User: What surface does this minibinder cover on its target, the Clostridiaceae protein annotated as control of competence regulator ComK, YlbF/YmcA?

Target: MSLESQISNLVAAIKETNEFKEFKKAKVSINEYEDLSEEIESFQEKQMKLYNMNIQDEKAKALSLELNRSFMKLSRIPEVHKLLNSGKAFNDMMFKVYKTIGDLLDSEFKK

Starting binder: MSEIERALRELVEANDRVLRGEASPGEYYDAYMRALRIFEEQGRSLDEMFERAVASGLPHPPPLSGSSPVARAFFARRRREREQ

Folding the sequences together gives this model.
Amino acid sequence: MSLESQISNLVAAIKETNEFKEFKKAKVSINEYEDLSEEIESFQEKQMKLYNMNIQDEKAKALSLELNRSFMKLSRIPEVHKLLNSGKAFNDMMFKVYKTIGDLLDSEFKK
Amino acid sequence: MSEIERALRELVEANDRVLRGEASPGEYYDAYMRALRIFEEQGRSLDEMFERAVASGLPHPPPLSGSSPVARAFFARRRREREQ
């Protein structure tokens, strides 16, 4: 059985979890609201820009403040709140998956 | 140490644990939301919280969504300067 086949099986299993289903449902719900969907996409684009900047740069500090204020506004919208909570649950699950893989491999390197 | 100072310290520590791979990005989210609640309960401006967080080197809010690679990018950018 190939590594690619096993990865596909893992993805299929992840898709059956409540965490994945709830996160996908929240994303679909957001897409029904064009203006909100666009605002979230703009926020995410700015987050990625910020990730690639030096935080000591004044432009990065200004962008960070803008994003913190936007986060507060967005997080109070019920559909965004659901997206945040389901996204957190999904990310927590994925963290465990990645950590388990890493721990098992680390164990093999200690032999 | 004041409740405000403790909340900000915990936020920095959560960020550090996430960046080291010792905690889920959700730990940062929880610490962030807790700090917001504490500032509001003490009648303090949320703008003050954001400015103090940025001054402490915490550049950004939690991710709205994303896979582990996005969360990793959100927290794991510890490089000195990086140019596009």
């Amino acid at each position: 059985m190939s590594l690619e086949s096993q990865i596909s099986n893992l993805v299929a299993a992840i898709k059956e979890t409540n965490e994945f289903k709830e996160f996908k449902k929240a994303k679909v719900s957001i897409n029904e609201y064009e203006d909100l969907s666009e605002e979230i996409e703009s926020f995410q684009e700015k987050q990625m820009k910020l990730y690639n900047m030096n935080i000591q740069d004044e432009k990065a500090k200004a962008l960070s403040l803008e994003l913190n204020r936007s986060f507060m506004k967005l997080s109070r919208i019920p559909e965004v709140h659901k997206l945040l909570n389901s996204g957190k649950a999904f990310n927590d699950m994925m963290f465990k998956v990645y950590k388990t893989i890493g721990d098992l491999l680390d164990s093999e390197f200690k032999k | 140490m004041s409740e405000i100072e403790r909340a900000l310290r915990e936020l920095v520590e959560a960020n550090d644990r996430v960046l080291r791979g010792e905690a889920s990005p959700g730990e940062y989210y929880d610490a962030y939301m807790r700090a917001l609640r504490i500032f509001e309960e003490q009648g303090r401006s949320l703008d003050e919280m954001f400015e103090r967080a940025v001054a402490s080197g915490l550049p950004h809010p939690p991710p709205l969504s994303g896979s582990s690679p996005v969360a990793r990018a959100f927290f794991a950018r510890r490089r000195r300067e990086r140019e596009q």

Expert: It covers a mostly helical surface, with hydrophobic target residues such as F43, F71 and M72 bordered by charged ones such as R69, R76 and K88. All structures and binding effects here are computed estimates that would need experimental confirmation. Each round is compared with the current lead, initially the starting binder, and its changes are dropped unless I say otherwise.

User: Would the binder change S24→P be expected to raise or lower binding?

Expert: Neither; it would likely stay about the same. Proline still lies against target D92 and F95 but loses serine's hydrogen bond to D92. New contacts from binder P25 to F95 and from the G26 backbone to D92 may compensate.

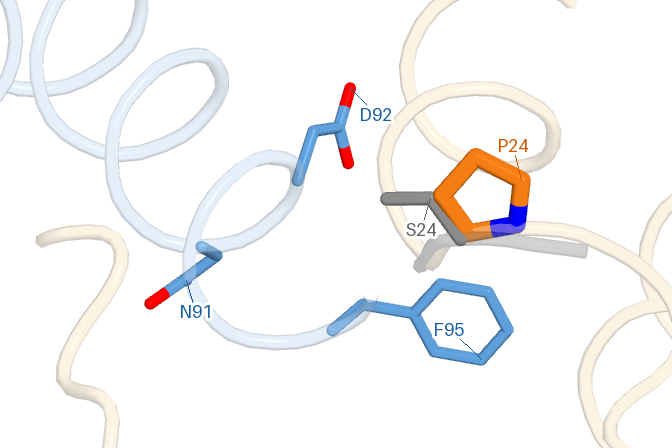
S24→P near target N91, D92 and F95, with the old side chain gray, the new one orange and target residues blue. Dashes in these pictures mark polar contacts in a single prediction; the text follows the consensus of the predictions, so the two can differ.

User: Is the predicted effect of Y32→L on affinity positive, negative or null?

Expert: Negative. Y32, in the binder's second helix, hydrogen-bonds to target N68 and rests against F71. Leucine has neither hydroxyl nor ring, though the variant's placement is too uncertain to show what it does instead.

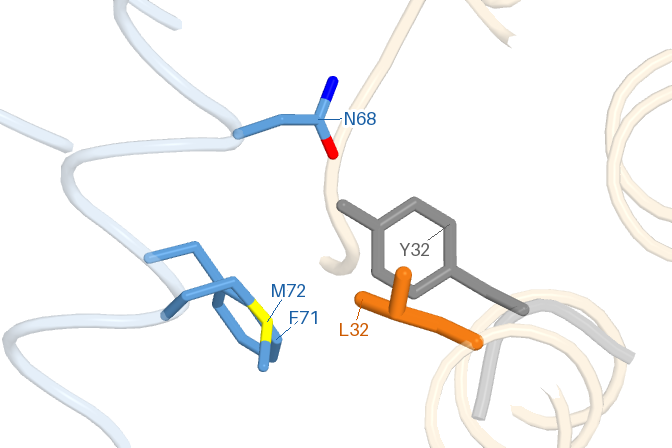
Y32→L beside target N68, F71 and M72.

User: Is Y32→R predicted to strengthen binding?

Expert: No, predicted binding weakens, again without a reliable placement. Arginine can donate hydrogen bonds, so polarity alone seems insufficient. Tyrosine probably suits this spot by offering both a ring and a polar tip.

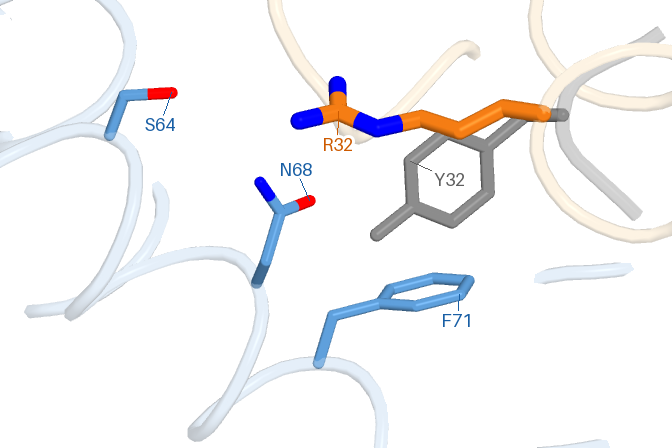
Y32→R beside target S64, N68 and F71.

User: Would E40→S, E51→R, E81→D and R82→E together be expected to raise or lower binding?

Expert: Neither, most likely. Binder position 40 loses its salt bridge to target R76, while 51 leaves L65 and brings positive charge near R69. Positions 81 and 82 make no lasting contact. The contacts don't explain why these apparent drawbacks are tolerated.

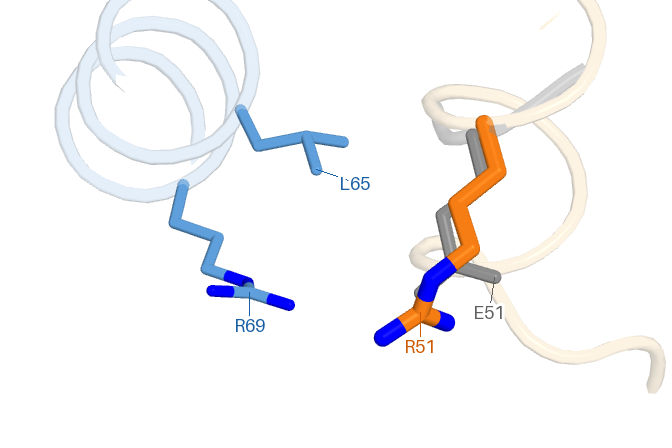
E51→R near target L65 and R69.

User: What is the computed effect of V54→Y on affinity?

Expert: Strongly positive in the predictions, and it enters the current lead. Valine, in the binder's third helix, touches target K61 and L65. Tyrosine reaches across I55, A60, K61 and S64 and hydrogen-bonds to the backbones of I55 and K61, plausibly filling space that valine leaves empty. In the following binder loop, P59 gains a backbone bond to N68 and P62 loses one to Q47.

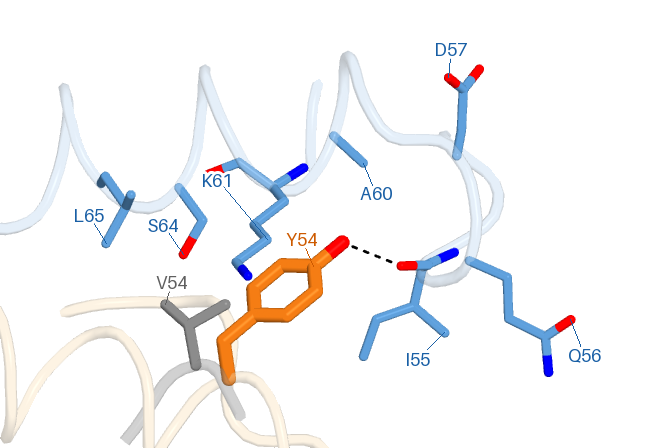
V54→Y among target I55, A60, K61, S64 and L65.

User: Does P62→A strengthen modelled binding?

Expert: No, modelled binding gets much weaker. Proline sits against target F71, whereas alanine only grazes F71 and Q47. Binder H60 gains contact with L67 and N68, but P59 loses I55 and its backbone bonds to S64 and N68. Proline's rigidity probably holds the whole loop in register.

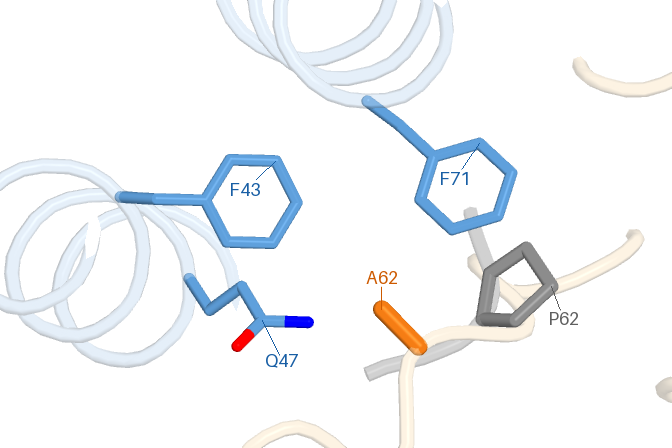
P62→A near target F43, Q47 and F71.

User: Is M33→I predicted to raise or lower binding?

Expert: Neither, most likely. Methionine reaches from the second helix to target F71, which the shorter isoleucine merely brushes. Other binder residues cover that ring, which may make this contact dispensable.

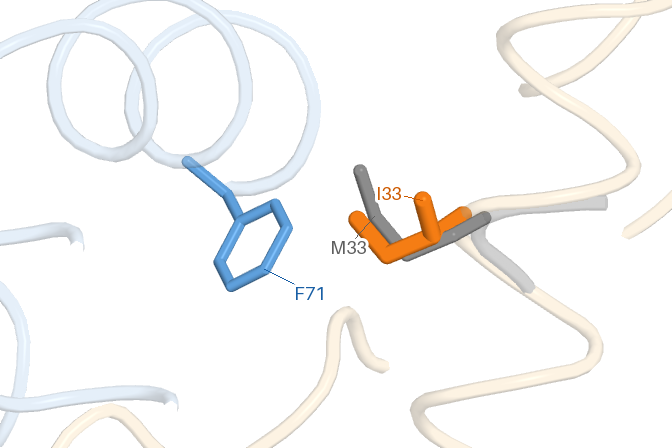
M33→I beside target F71.

User: Is P59→A positive, negative or null for predicted affinity?

Expert: Negative, as computed. Alanine keeps the contact with target I55 and the backbone bond to S64, but loses the one to N68. A more flexible loop may present its backbone less well.

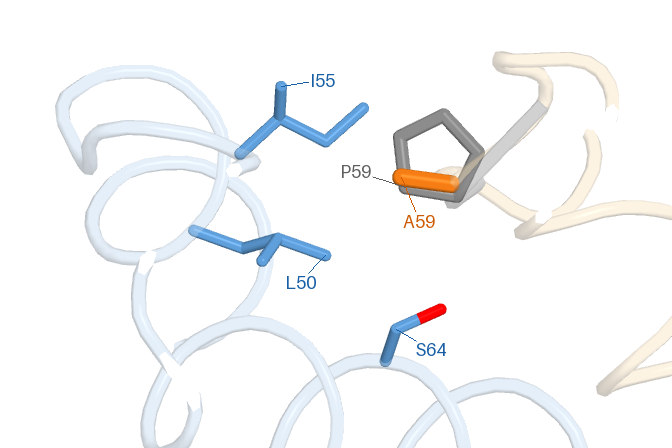
P59→A near target L50, I55 and S64.

User: Is S24→H expected to strengthen binding?

Expert: No, it is predicted to weaken it. Like serine, histidine hydrogen-bonds to target D92 and lies against D92 and F95, so the contacts don't explain the drop. Since proline is also tolerated here, this loop position may prefer compact residues.

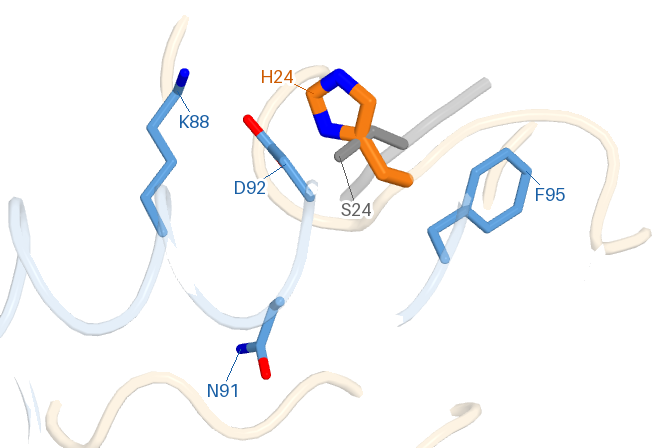
S24→H near target K88, N91, D92 and F95.

User: Would V70→E be expected to raise or lower binding?

Expert: Raise it, most likely, so it joins the current lead. Valine, in the binder's fourth helix, has no lasting target contact, and glutamate only skims target Y51. Contacts offer little explanation; a charged residue may simply suit an exposed position.

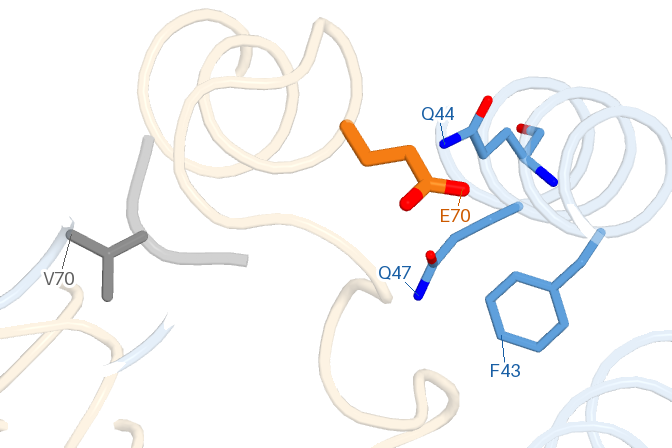
V70→E near target F43, Q44 and Q47, with the old binder laid onto the new pose.

User: What is the joint effect of I4→V, Y54→V, H60→G and E70→L?

Expert: Negative for predicted affinity. Valine at 54 gives up target I55, A60 and tyrosine's hydrogen bonds. Glycine abandons the hold H60 has on Q47, L50 and Y51. L70 settles against Y51, and position 4 stays off the interface. Undoing earlier gains probably contributes, but the separate costs are unknown.

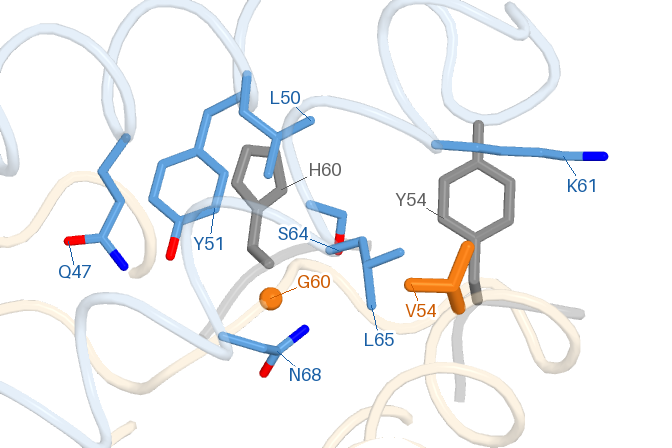
Y54→V and H60→G near target Q47, L50, Y51, K61, S64 and L65.

User: Do L36→V, L64→I, S65→G and F74→H strengthen computed binding?

Expert: Yes, by prediction, and all four enter the current lead. Binder I64 keeps leucine's hydrophobic contacts with target I40, F43, F71 and L74, adding L84 and a backbone bond to Q44. V36 still meets M72, H74 still meets Y51, and position 65 remains marginal. A better-seated loop is plausible, but no single change can take the credit.

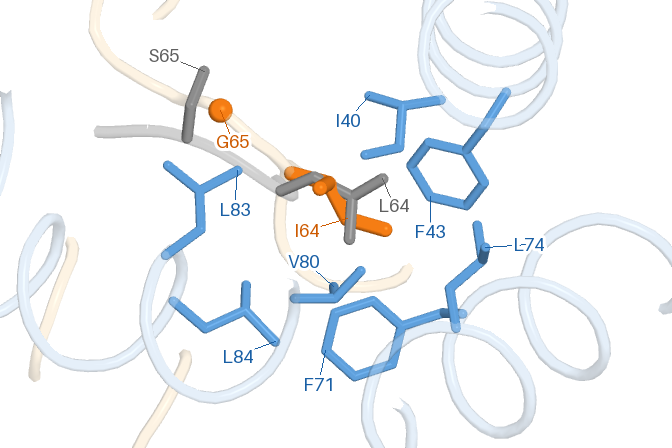
L64→I and S65→G near target I40, F43, F71, L74 and L84.

User: Is Y54→F predicted to raise or lower binding?

Expert: Neither; it would likely be little changed. Phenylalanine loses the hydrogen bonds to the target backbone yet still covers I55, A60, K61 and S64. That suggests the ring supplies most of tyrosine's advantage over valine.

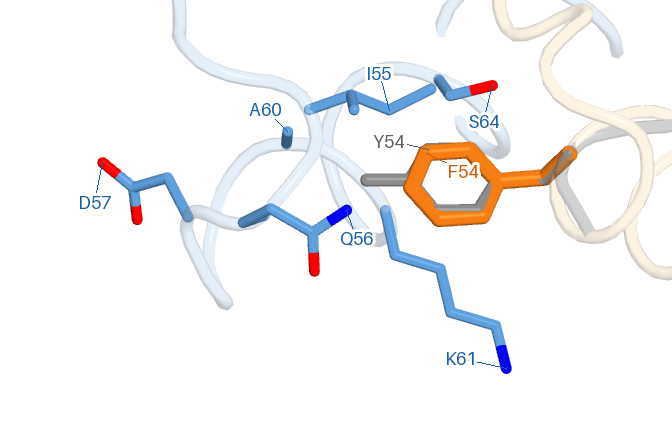
Y54→F among target I55, A60, K61 and S64.

User: Are Y29→W, L46→E, R78→I and R79→G together positive, negative or null?

Expert: Strongly negative in the model, with no trustworthy placement. In the current lead, binder Y29 lies against target F71, L84 and K88 and hydrogen-bonds to N85, while L46 meets M72. Neither arginine has a lasting contact. Tryptophan may crowd its site, or glutamate may suit the nonpolar M72 poorly, but these possibilities cannot be separated.

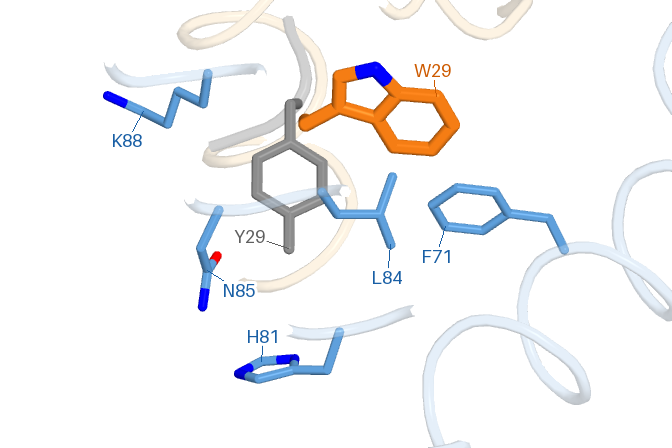
Y29→W near target F71, L84, N85 and K88, with the variant laid onto the earlier design's pose.

User: Are Y54→N, P61→A, P62→I and S67→Y predicted to strengthen binding?

Expert: No, expected binding falls sharply. Binder N54 hydrogen-bonds to target S64 and the K61 backbone but lacks the ring's broad contact. A61 keeps L67 and the bond to Q47 while losing F43, N68 and F71. I62 still reaches F71, and Y67 only brushes N91. Lost packing and loop rigidity probably outweigh the new hydrogen bonds, though no cause is isolated.

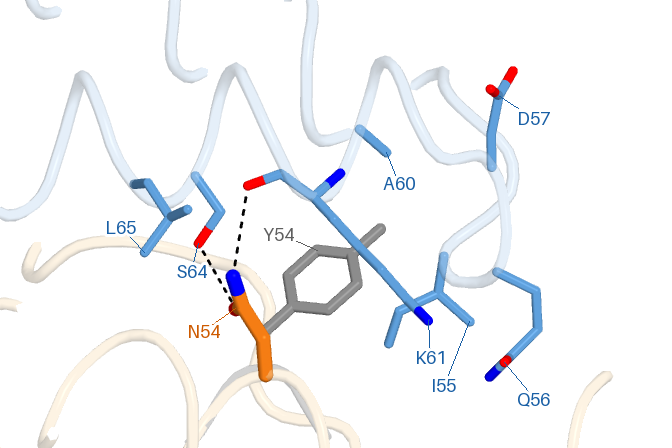
Y54→N among target I55, A60, K61 and S64.

User: Would A23→Y, G26→A, P63→E and I64→L be expected to raise or lower binding?

Expert: Lower it greatly, most likely. Binder Y23 remains at the fringe of target F95, A26 meets K88, and E63 hydrogen-bonds to Y51. L64 keeps its hydrophobic neighbours but loses the backbone bond to Q44, and binder Y29 loses its bond to N85. Removing a loop proline may matter, but the contacts don't clearly account for so large a drop.

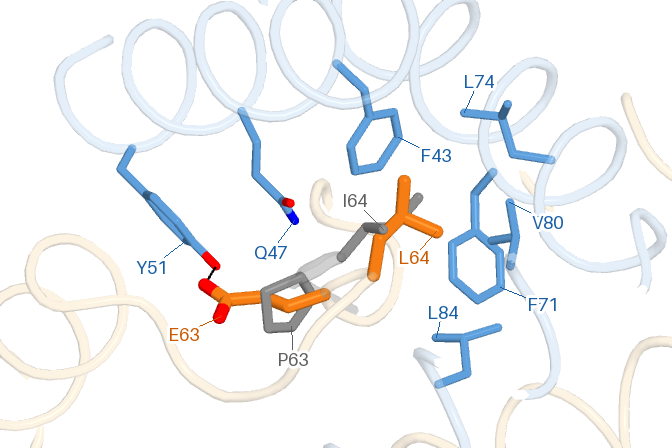
I64→L and P63→E near target F43, Q47, Y51, F71 and L84.

User: Which design comes out best overall?

Expert: The one carrying L36→V, V54→Y, L64→I, S65→G, V70→E and F74→H. It is predicted to bind far better than the start, with a confidently modelled interface.

Final binder: MSEIERALRELVEANDRVLRGEASPGEYYDAYMRAVRIFEEQGRSLDEMFERAYASGLPHPPPIGGSSPEARAHFARRRREREQ

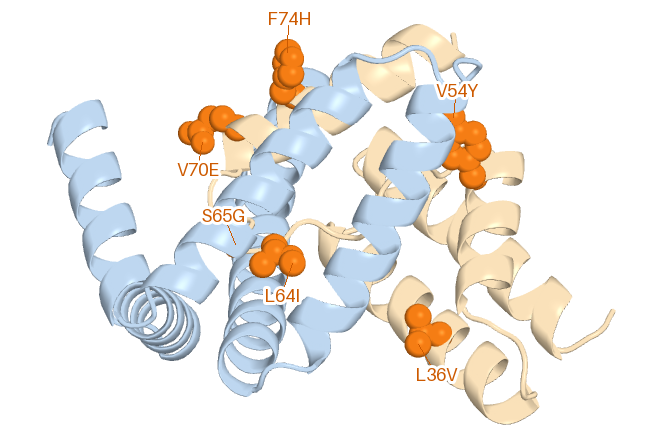
The final complex, with the target pale blue, the binder pale orange and side chains that differ from the start as orange spheres.

User: What does this target want from a binder?

Expert: The predictions favor an aromatic ring at binder 54, against target I55, A60, K61 and S64, and tyrosine at 32, meeting N68 and F71. They favor prolines at 59 and 62, in a loop that offers backbone hydrogen bonds and nonpolar surface, plus a compact residue at 24 and glutamate over valine at 70.

Less certainly, because these positions are only changed in groups, they favor keeping binder Y29 against target L84 and K88, L46 against M72, H60 against Y51, P61 and I64 against F43 and F71, and proline at 63. Binder 33 tolerates isoleucine, and 40 and 51 appear forgiving.

They argue against leucine or arginine at 32, histidine at 24, alanine at 59 or 62, and giving up the ring at 54.